# A three-helix minibinder against a carrier domain, contact by contact

## The target and its site

The target is a carrier domain-containing protein from Pseudomonadota, and the sequence used here may be one domain of a longer chain. Carrier domains are small helical proteins that ferry chemical intermediates between enzymes on a flexible arm.

Target sequence: MDKIRAFIEEQFLVEFDDDDFPEDTNLFKEGVMDSFGYVQLCRFLEREFAITFTEAEMTGNVLVSLSQIRDTVAAKLKQNG

The binder is a 92-residue minibinder that meets the target mainly through its helices 1 and 2, with a smaller contribution from helix 3.

Starting design: SKEEKEKRREIVRKRLLKNRKASVEDAKELFEKVKKSPSPEGLSRARIYKKALEESKPFLKSNDLEDDPELQKLRKELMEIADKIIEEAEKN

Here is the predicted structure of the unmutated complex.
């Protein structure tokens, strides 16, 4: 799961910090990520974890924080496995 | 302040450029896949790309990046690749 944090930090040029940029930060509201960036994040998650997102999930912009993204990936991995 | 807004715009610009350049490579890989083995998944992914590029316009406008020539070039390239994927998927 640290791979998700590393991808977001590298791809979106941010650094998570407990005080200044915690893991529940809304990445859309903070201007870190736009709708297309979200699609690319989903594509990364599909490749890295061998999971799939539906079209509705990739266009819904529901996973807005690192903590939400981790929870969803964990849930999908349990379904697969 | 004006200085803070300019710094924020440049950070956002760097993020968008990095994301769009990586996305061009992903779109090219998808196109090669669809040419070898057309599938409904390829068509769906290409349509998602186009929808997301459309939905990103307000974000670019709010950051004064709508007219950035490098971002415009990458947007055009992504739209063209997505169109080619759709055309190829629809042939079969």
């Amino acid at each position: 799961m640290d791979k998700i944090r590393a991808f977001i930090e590298e791809q979106f040029l941010v650094e998570f910090d407990d005080d200044d940029f915690p893991e529940d930060t809304n990445l859309f509201k903070e201007g870190v990520m736009d709708s297309f960036g979200y699609v690319q994040l989903c594509r990364f998650l599909e490749r890295e974890f061998a999971i799939t997102f539906t079209e509705a999930e990739m266009t819904g912009n529901v996973l807005v924080s690192l903590s939400q993204i981790r929870d969803t990936v964990a849930a999908k991995l349990k379904q697969n496995g | 302040s004006k200085e803070e807004k300019e710094k924020r715009r440049e950070i956002v610009r760097k993020r968008l450029l990095k994301n769009r350049k990586a996305s061009v490579e992903d779109a090219k890989e998808l196109f090669e896949k669809v040419k070898k083995s057309p599938s409904p998944e390829g068509l769906s992914r290409a349509r998602i790309y186009k929808k997301a590029l459309e939905e990103s316009k307000p974000f670019l406008k709010s950051n004064d990046l709508e007219d950035d020539p490098e971002l415009q070039k990458l947007r055009k390239e992504l739209m063209e690749i997505a169109d080619k994927i759709i055309e190829e998927a629809e042939k079969n």

The site combines several kinds of surface. F36 is an exposed aromatic side chain in a helix, with V39, M58 and T59 offering further contact nearby. Acidic residues E10, D34, E46 and E55 are spread across the site, while R43 and R47 form a basic patch. Loop residues, including L13, G31 and V32, complete it. Structures and binding outcomes alike were computed from models, not measured, so every effect below is a prediction.

## The R43 patch and F36

The first variant joined two mutations, D26E + L78Q. In the starting design, D26 on helix 1 formed salt bridges with the target's R43 and R47, and L78 on helix 3 packed against F36. Together the mutations probably impaired binding, by the model's estimate, and the starting design remained the current lead. E26 kept its salt bridge with R47 but lost the one with R43, while Q78 made only slight contact with F36. A polar glutamine is likely a poorer partner for an aromatic ring than leucine, but the pair was tested together, so the blame can't be divided.

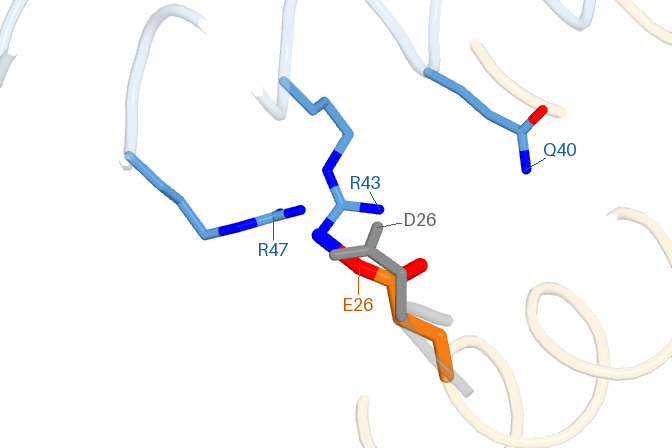
Close-up of D26E, with the old side chain gray, the new one orange and the target's Q40, R43 and R47 blue. In every panel, a dashed line is a polar contact in that particular model; the text follows the consensus of the predictions, so the two can differ.

A52V changed a small helix 2 residue that rested against the target's F36. The A52V variant showed much poorer predicted binding, and the lead kept A52. The model did not settle on a reliable placement for this variant, so there are no new contacts to compare. Valine is bulkier than alanine, and crowding beside F36 is a possible reason.

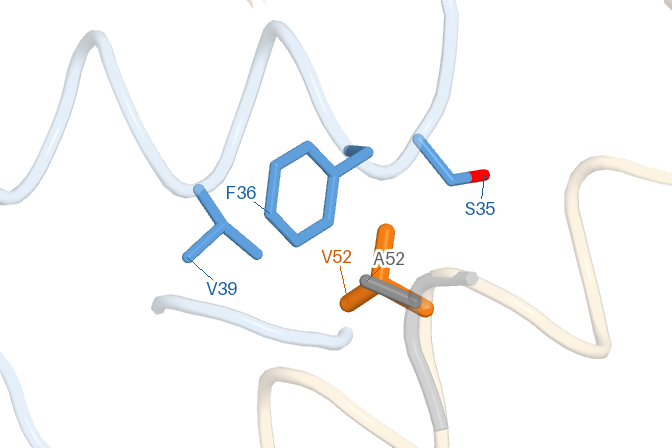
Close-up of A52V, the variant laid onto the earlier design's pose, with the target's S35, F36 and V39.

## The D34 corner

F59E replaced an aromatic residue on helix 2 that packed against G31 and D34 of the target. With F59E swapped in, the design was predicted to end up a weaker binder, and it was set aside. E59 now sat close to D34, and two negative charges probably repelled each other. Nearby, the binder's S56 lost its hydrogen bond to D34, although E55 of the binder gained one to S35.

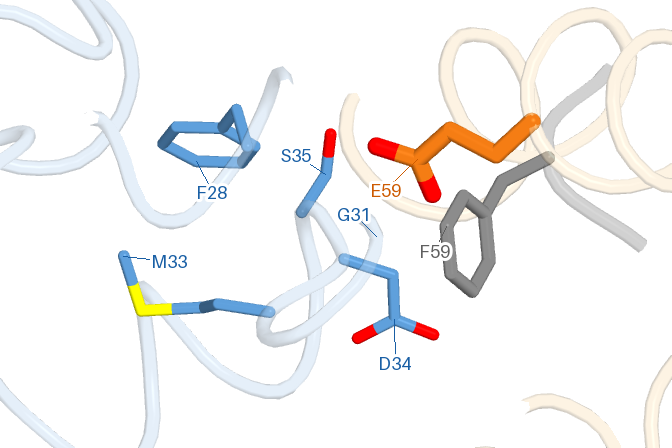
Close-up of F59E, with the target's F28, G31, M33, D34 and S35.

N19D altered a helix 1 residue that had only marginal contact with Q11, F36, G37 and Q40. This mutation probably impaired binding, according to the model, so N19 stayed in the lead. D19 came close to the target's D34, again placing like charges together, which is the likeliest reason. The neighboring K18 also lost its packing against E10.

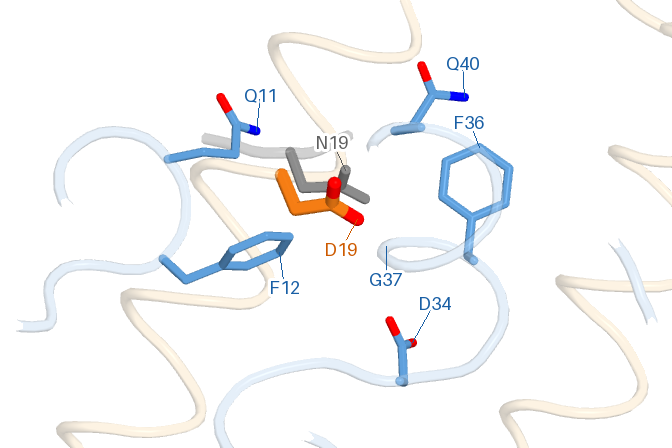
Close-up of N19D, with the target's Q11, F12, D34, F36, G37 and Q40.

## Hydrophobic contacts from helices 2 and 3

L78I revisited the helix 3 leucine that packed against F36. The L78I variant showed unchanged predicted binding, and the lead kept leucine. I78 packed against F36 just as L78 had. The two side chains are equal in size and similarly hydrophobic, which probably explains why they were interchangeable.

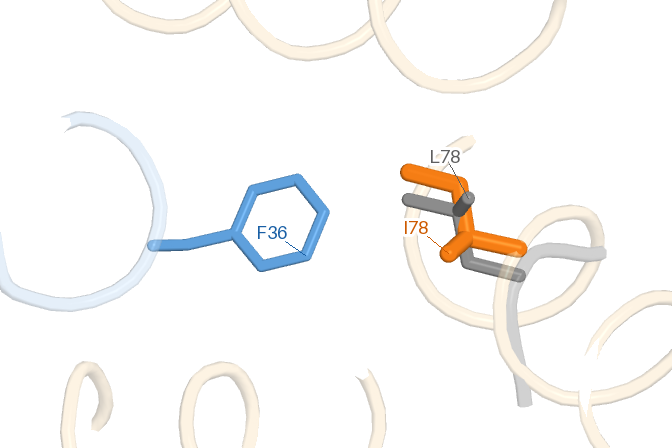
Close-up of L78I, with the target's F36.

I48L made a similar exchange on helix 2, where I48 touched V39, E55, M58 and T59 of the target. With I48L swapped in, the design was predicted to bind just like the current lead, which was retained. L48 still packed against E55 and M58 but no longer against V39 or T59. Keeping a hydrophobic side chain over M58 may have been enough to offset the narrower contact.

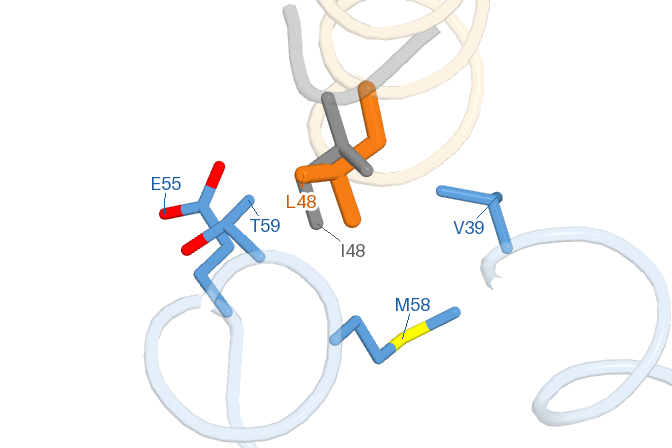
Close-up of I48L, with the target's V39, E55, M58 and T59.

## Helix 1, from F12 to R47

R15V removed a helix 1 arginine whose side chain hydrogen-bonded to the backbone of F12 and G31 while packing against F12, L13 and V32. R15V probably impaired binding in the model's view, and R15 was kept. V15 still packed against F12 and L13, but valine's side chain cannot hydrogen-bond, a likely cost here. New contacts from N19 to Q11 and from A52 to S35 did not make up the difference.

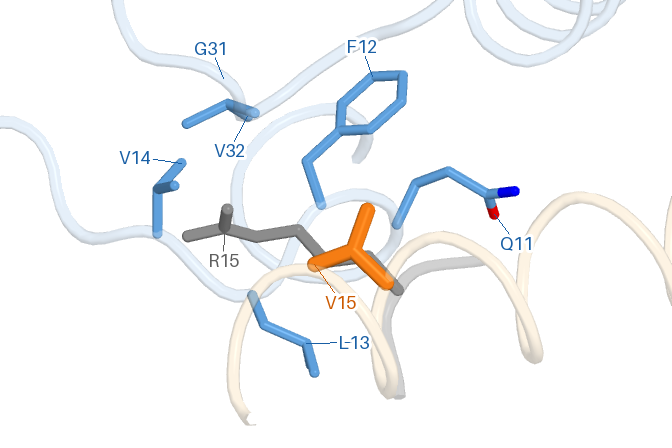
Close-up of R15V, with the target's Q11, F12, L13, V14, G31 and V32.

D26Y + A52L returned to two positions in the lead: D26, paired with R43 and R47, and A52, resting on F36. The D26Y + A52L variant showed poorer predicted binding, and neither mutation was carried forward. Y26 packed against R43 without any salt bridge, and L52 moved its contact from F36 to S35 and Y38. Loss of the negative charge opposite two arginines is a plausible reason, but the larger residue at 52 may have contributed as well.

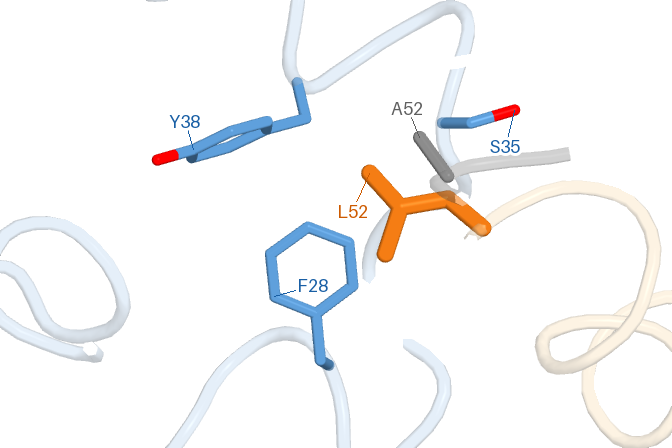
Close-up of A52L, the old binder laid onto the new pose, with the target's F28, S35 and Y38.

R20Q took away the charge of a helix 1 arginine that formed a salt bridge with D34 and packed against F36. With R20Q swapped in, the design was predicted to become a weaker binder, so the lead kept R20. Q20 still packed against F36, but glutamine is neutral and could not replace the salt bridge, probably the main loss. On helix 2, S56 also gave up its hydrogen bonds to D34 and to the backbone of F36.

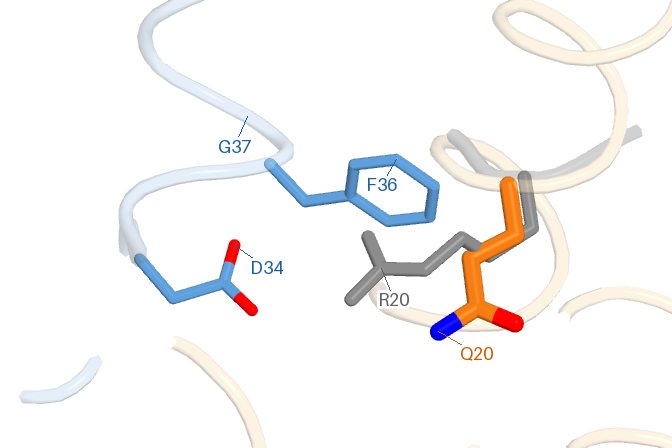
Close-up of R20Q, with the target's D34, F36 and G37.

R15E reversed the charge at the arginine that reached the backbone of F12 and G31. This mutation probably impaired binding severely, as modelled, and the lead was unchanged. No dependable placement emerged, so the new contacts are unknown. A negative charge near the target's acidic E10 is a likely problem.

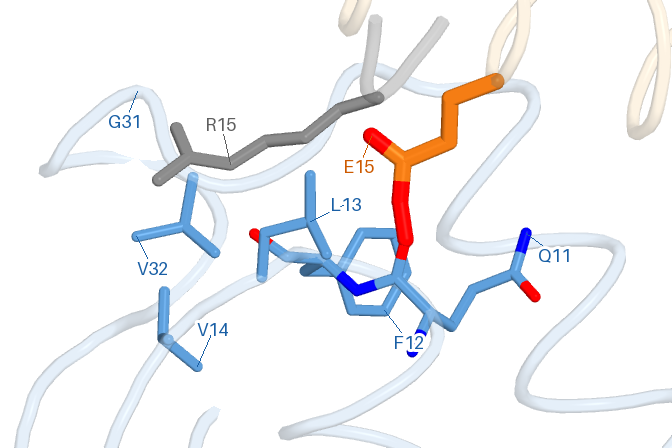
Close-up of R15E, with the target's Q11, F12, L13, V14, G31 and V32.

## Helix 2, and R15 across from it

S44T + A52V paired a mutation at S44, which hydrogen-bonded to the target's E55, with one at A52, which packed against F36. The S44T + A52V variant showed poorer predicted binding, and the lead kept both original residues. T44 packed against E55 without the hydrogen bond, while V52 touched both S35 and F36. Y49 lost its contact with V39, and S56 lost its hydrogen bonds to D34 and the backbone of F36. Valine's extra bulk may have disturbed these neighbors, though the pair does not isolate its effect.

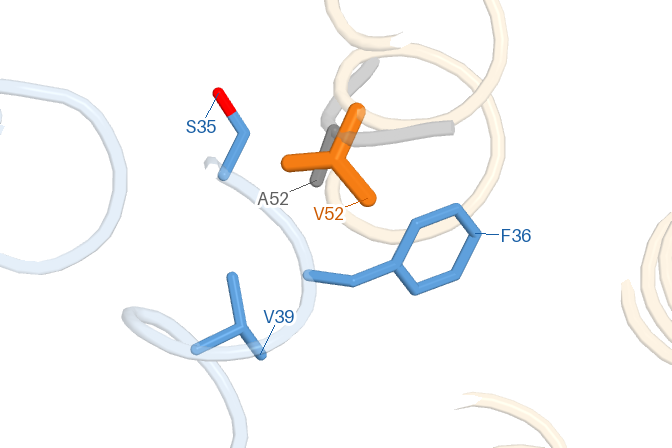
Close-up of A52V, with the target's S35, F36 and V39.

R15I put another branched hydrophobic residue in place of the arginine that bonded to the backbone of F12 and G31. With R15I swapped in, the design was predicted to end up a weaker binder, and R15 remained. I15 packed against F12 and L13, much as valine had. R8 of the binder picked up a hydrogen bond to the backbone of G31, but the lost polar contacts of R15 probably still mattered.

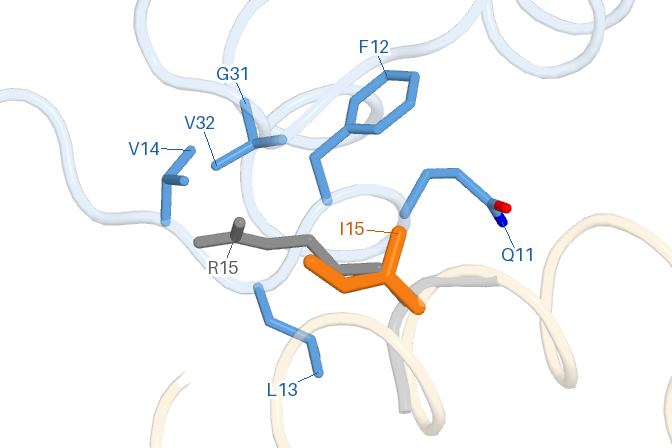
Close-up of R15I, with the target's Q11, F12, L13, V14, G31 and V32.

I48K + A52D placed charges at two helix 2 positions: I48, which packed against V39, E55, M58 and T59, and A52, which packed against F36. Together they probably impaired binding severely, on the model's reckoning, and the lead stood. The model gave no trustworthy arrangement to inspect. Charged side chains are likely poor company for V39, M58 and F36, but the share of each mutation is unknown.

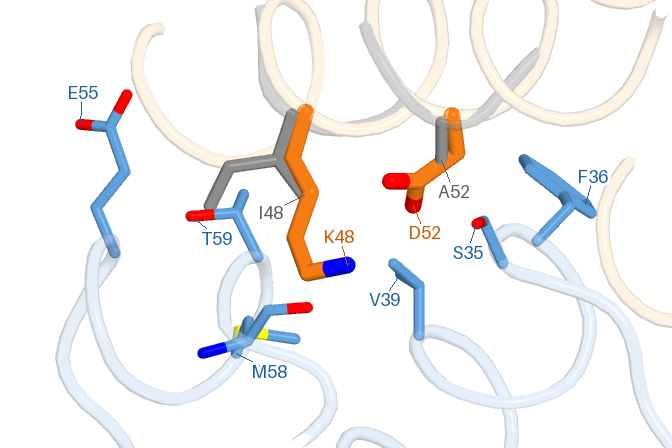
Close-up of I48K + A52D, the variant laid onto the earlier design's pose, with the target's S35, F36, V39, E55, M58 and T59.

F59H exchanged the phenylalanine over G31 and D34 for a smaller, more polar aromatic residue. The F59H variant showed poorer predicted binding, so F59 was kept. H59 packed against the same two target residues, and the only listed loss was Y49's contact with V39. The contacts explain little here; histidine's weaker hydrophobic character may be part of the answer.

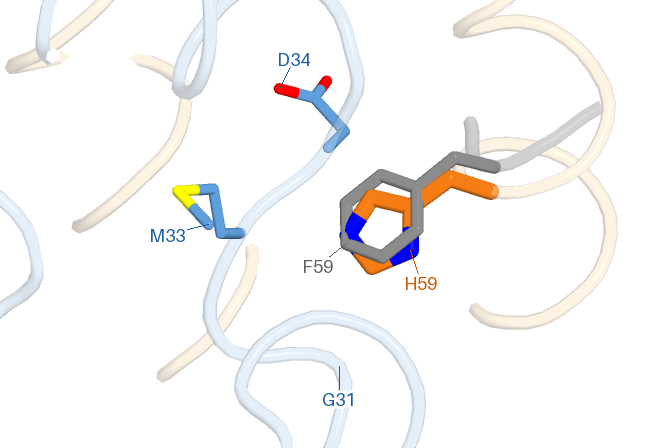
Close-up of F59H, with the target's G31, M33 and D34.

## Q11, Q40 and the G31 edge

S23K changed a helix 1 serine that packed against F36 and Q40 and hydrogen-bonded to Q40. With S23K swapped in, the design was predicted to become a far stronger binder, and it became the current lead. K23 packed against Q11 and Q40, and its backbone hydrogen-bonded to Q40. Around it, R15 exchanged its bonds to the F12 and G31 backbone for a salt bridge with E10, L16 packed against L13, and N19 hydrogen-bonded to the backbone of E10. Lysine's longer side chain probably helped by reaching Q11, which serine had not touched.

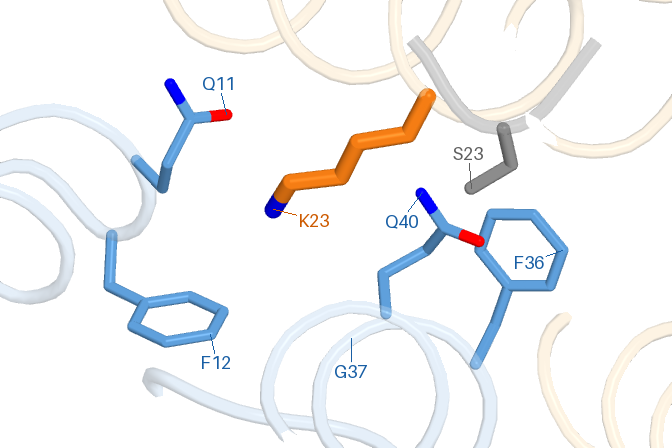
Close-up of S23K, with the target's Q11, F12, F36, G37 and Q40.

S62K, made on the lead carrying K23, changed a helix 2 serine with no steady contact with the target. The mutation probably made no difference to binding, as predicted, and S62 was retained. K62 made only fleeting contact with G31. K23 gained a hydrogen bond to Q11 and packing against F36, while I48 lost V39. A side chain that finds no firm partner likely has little to add.

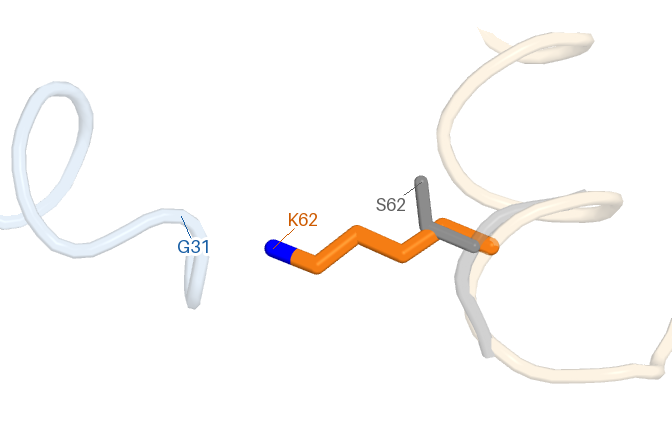
Close-up of S62K, with the target's G31.

## R43 and E55

L30F + S44T combined a mutation at L30, which packed against R43 from helix 1, with one at S44, which hydrogen-bonded to E55 from helix 2. The L30F + S44T variant showed better predicted binding, and both mutations entered the current lead alongside S23K. F30 still packed against R43, and T44 packed against E55 in place of the hydrogen bond. K23 gained a hydrogen bond to Q11, while I48 lost V39. The larger, aromatic F30 may suit the arginine better, but the result belongs to the pair.

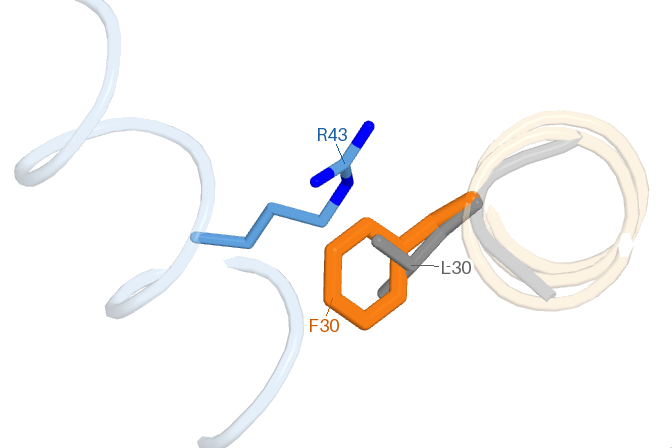
Close-up of L30F, with the target's R43.

T44M, made on this new lead, replaced the threonine packed against E55 with a longer hydrophobic residue. With T44M swapped in, the design was predicted to bind just like the lead, which kept T44. M44 reached M58 as well as E55, but I48 lost its contact with E55. That exchange may explain the lack of net change.

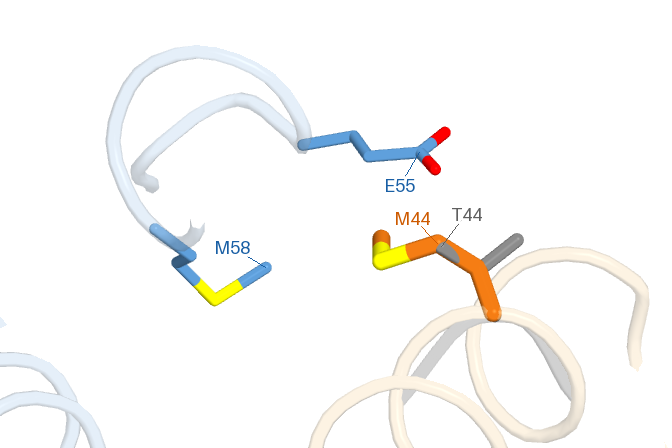
Close-up of T44M, with the target's E55 and M58.

## The assembled interface

The overall best design was therefore the starting sequence with S23K + L30F + S44T, predicted to bind far better than the start.

Final design: SKEEKEKRREIVRKRLLKNRKAKVEDAKEFFEKVKKSPSPEGLTRARIYKKALEESKPFLKSNDLEDDPELQKLRKELMEIADKIIEEAEKN

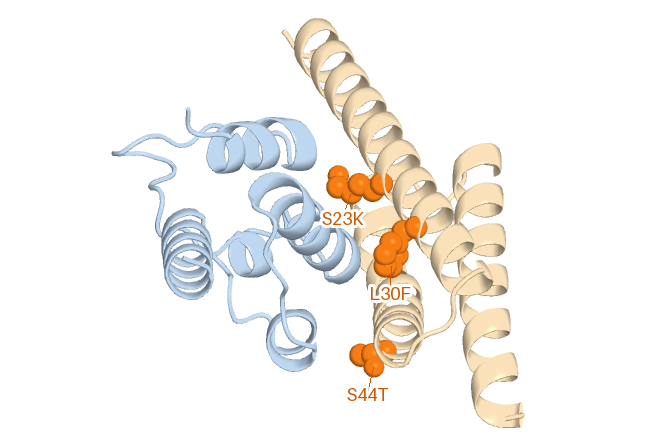
The whole final complex, target pale blue and binder pale orange, with the side chains that differ from the start shown as orange spheres.

## What this target wants from a binder

The predictions favor a helix 1 that matches the target's charges. Position 15 wants arginine: valine, isoleucine and glutamate all fared worse, and in the final model R15 pairs with E10. Position 20 wants a positive charge for D34, since neutral glutamine was poorer even while touching F36. Position 19 should avoid a negative charge near D34. Position 26 seems to want aspartate facing R43 and R47, although both alternatives were tested alongside other mutations.

Position 23 gave the clearest gain, favoring a long, basic lysine that can reach Q11 and Q40. Phenylalanine at 30, packed on R43, and threonine at 44, beside E55, were favored as a pair; their separate contributions remain open.

Helix 2 needs hydrophobic side chains where it covers the target's nonpolar surface. Position 48 accepted isoleucine or leucine, and position 59 favored phenylalanine over histidine or glutamate. Position 52 is best left as alanine: valine alone was much worse, and every other variant with a change there also lost ground. On helix 3, position 78 accepted leucine or isoleucine against F36, while glutamine is suspect but was not tested alone.

The main things to avoid are acidic residues near E10 or D34, extra bulk at position 52, and the loss of charged partners for D34 and, probably, for the R43 patch.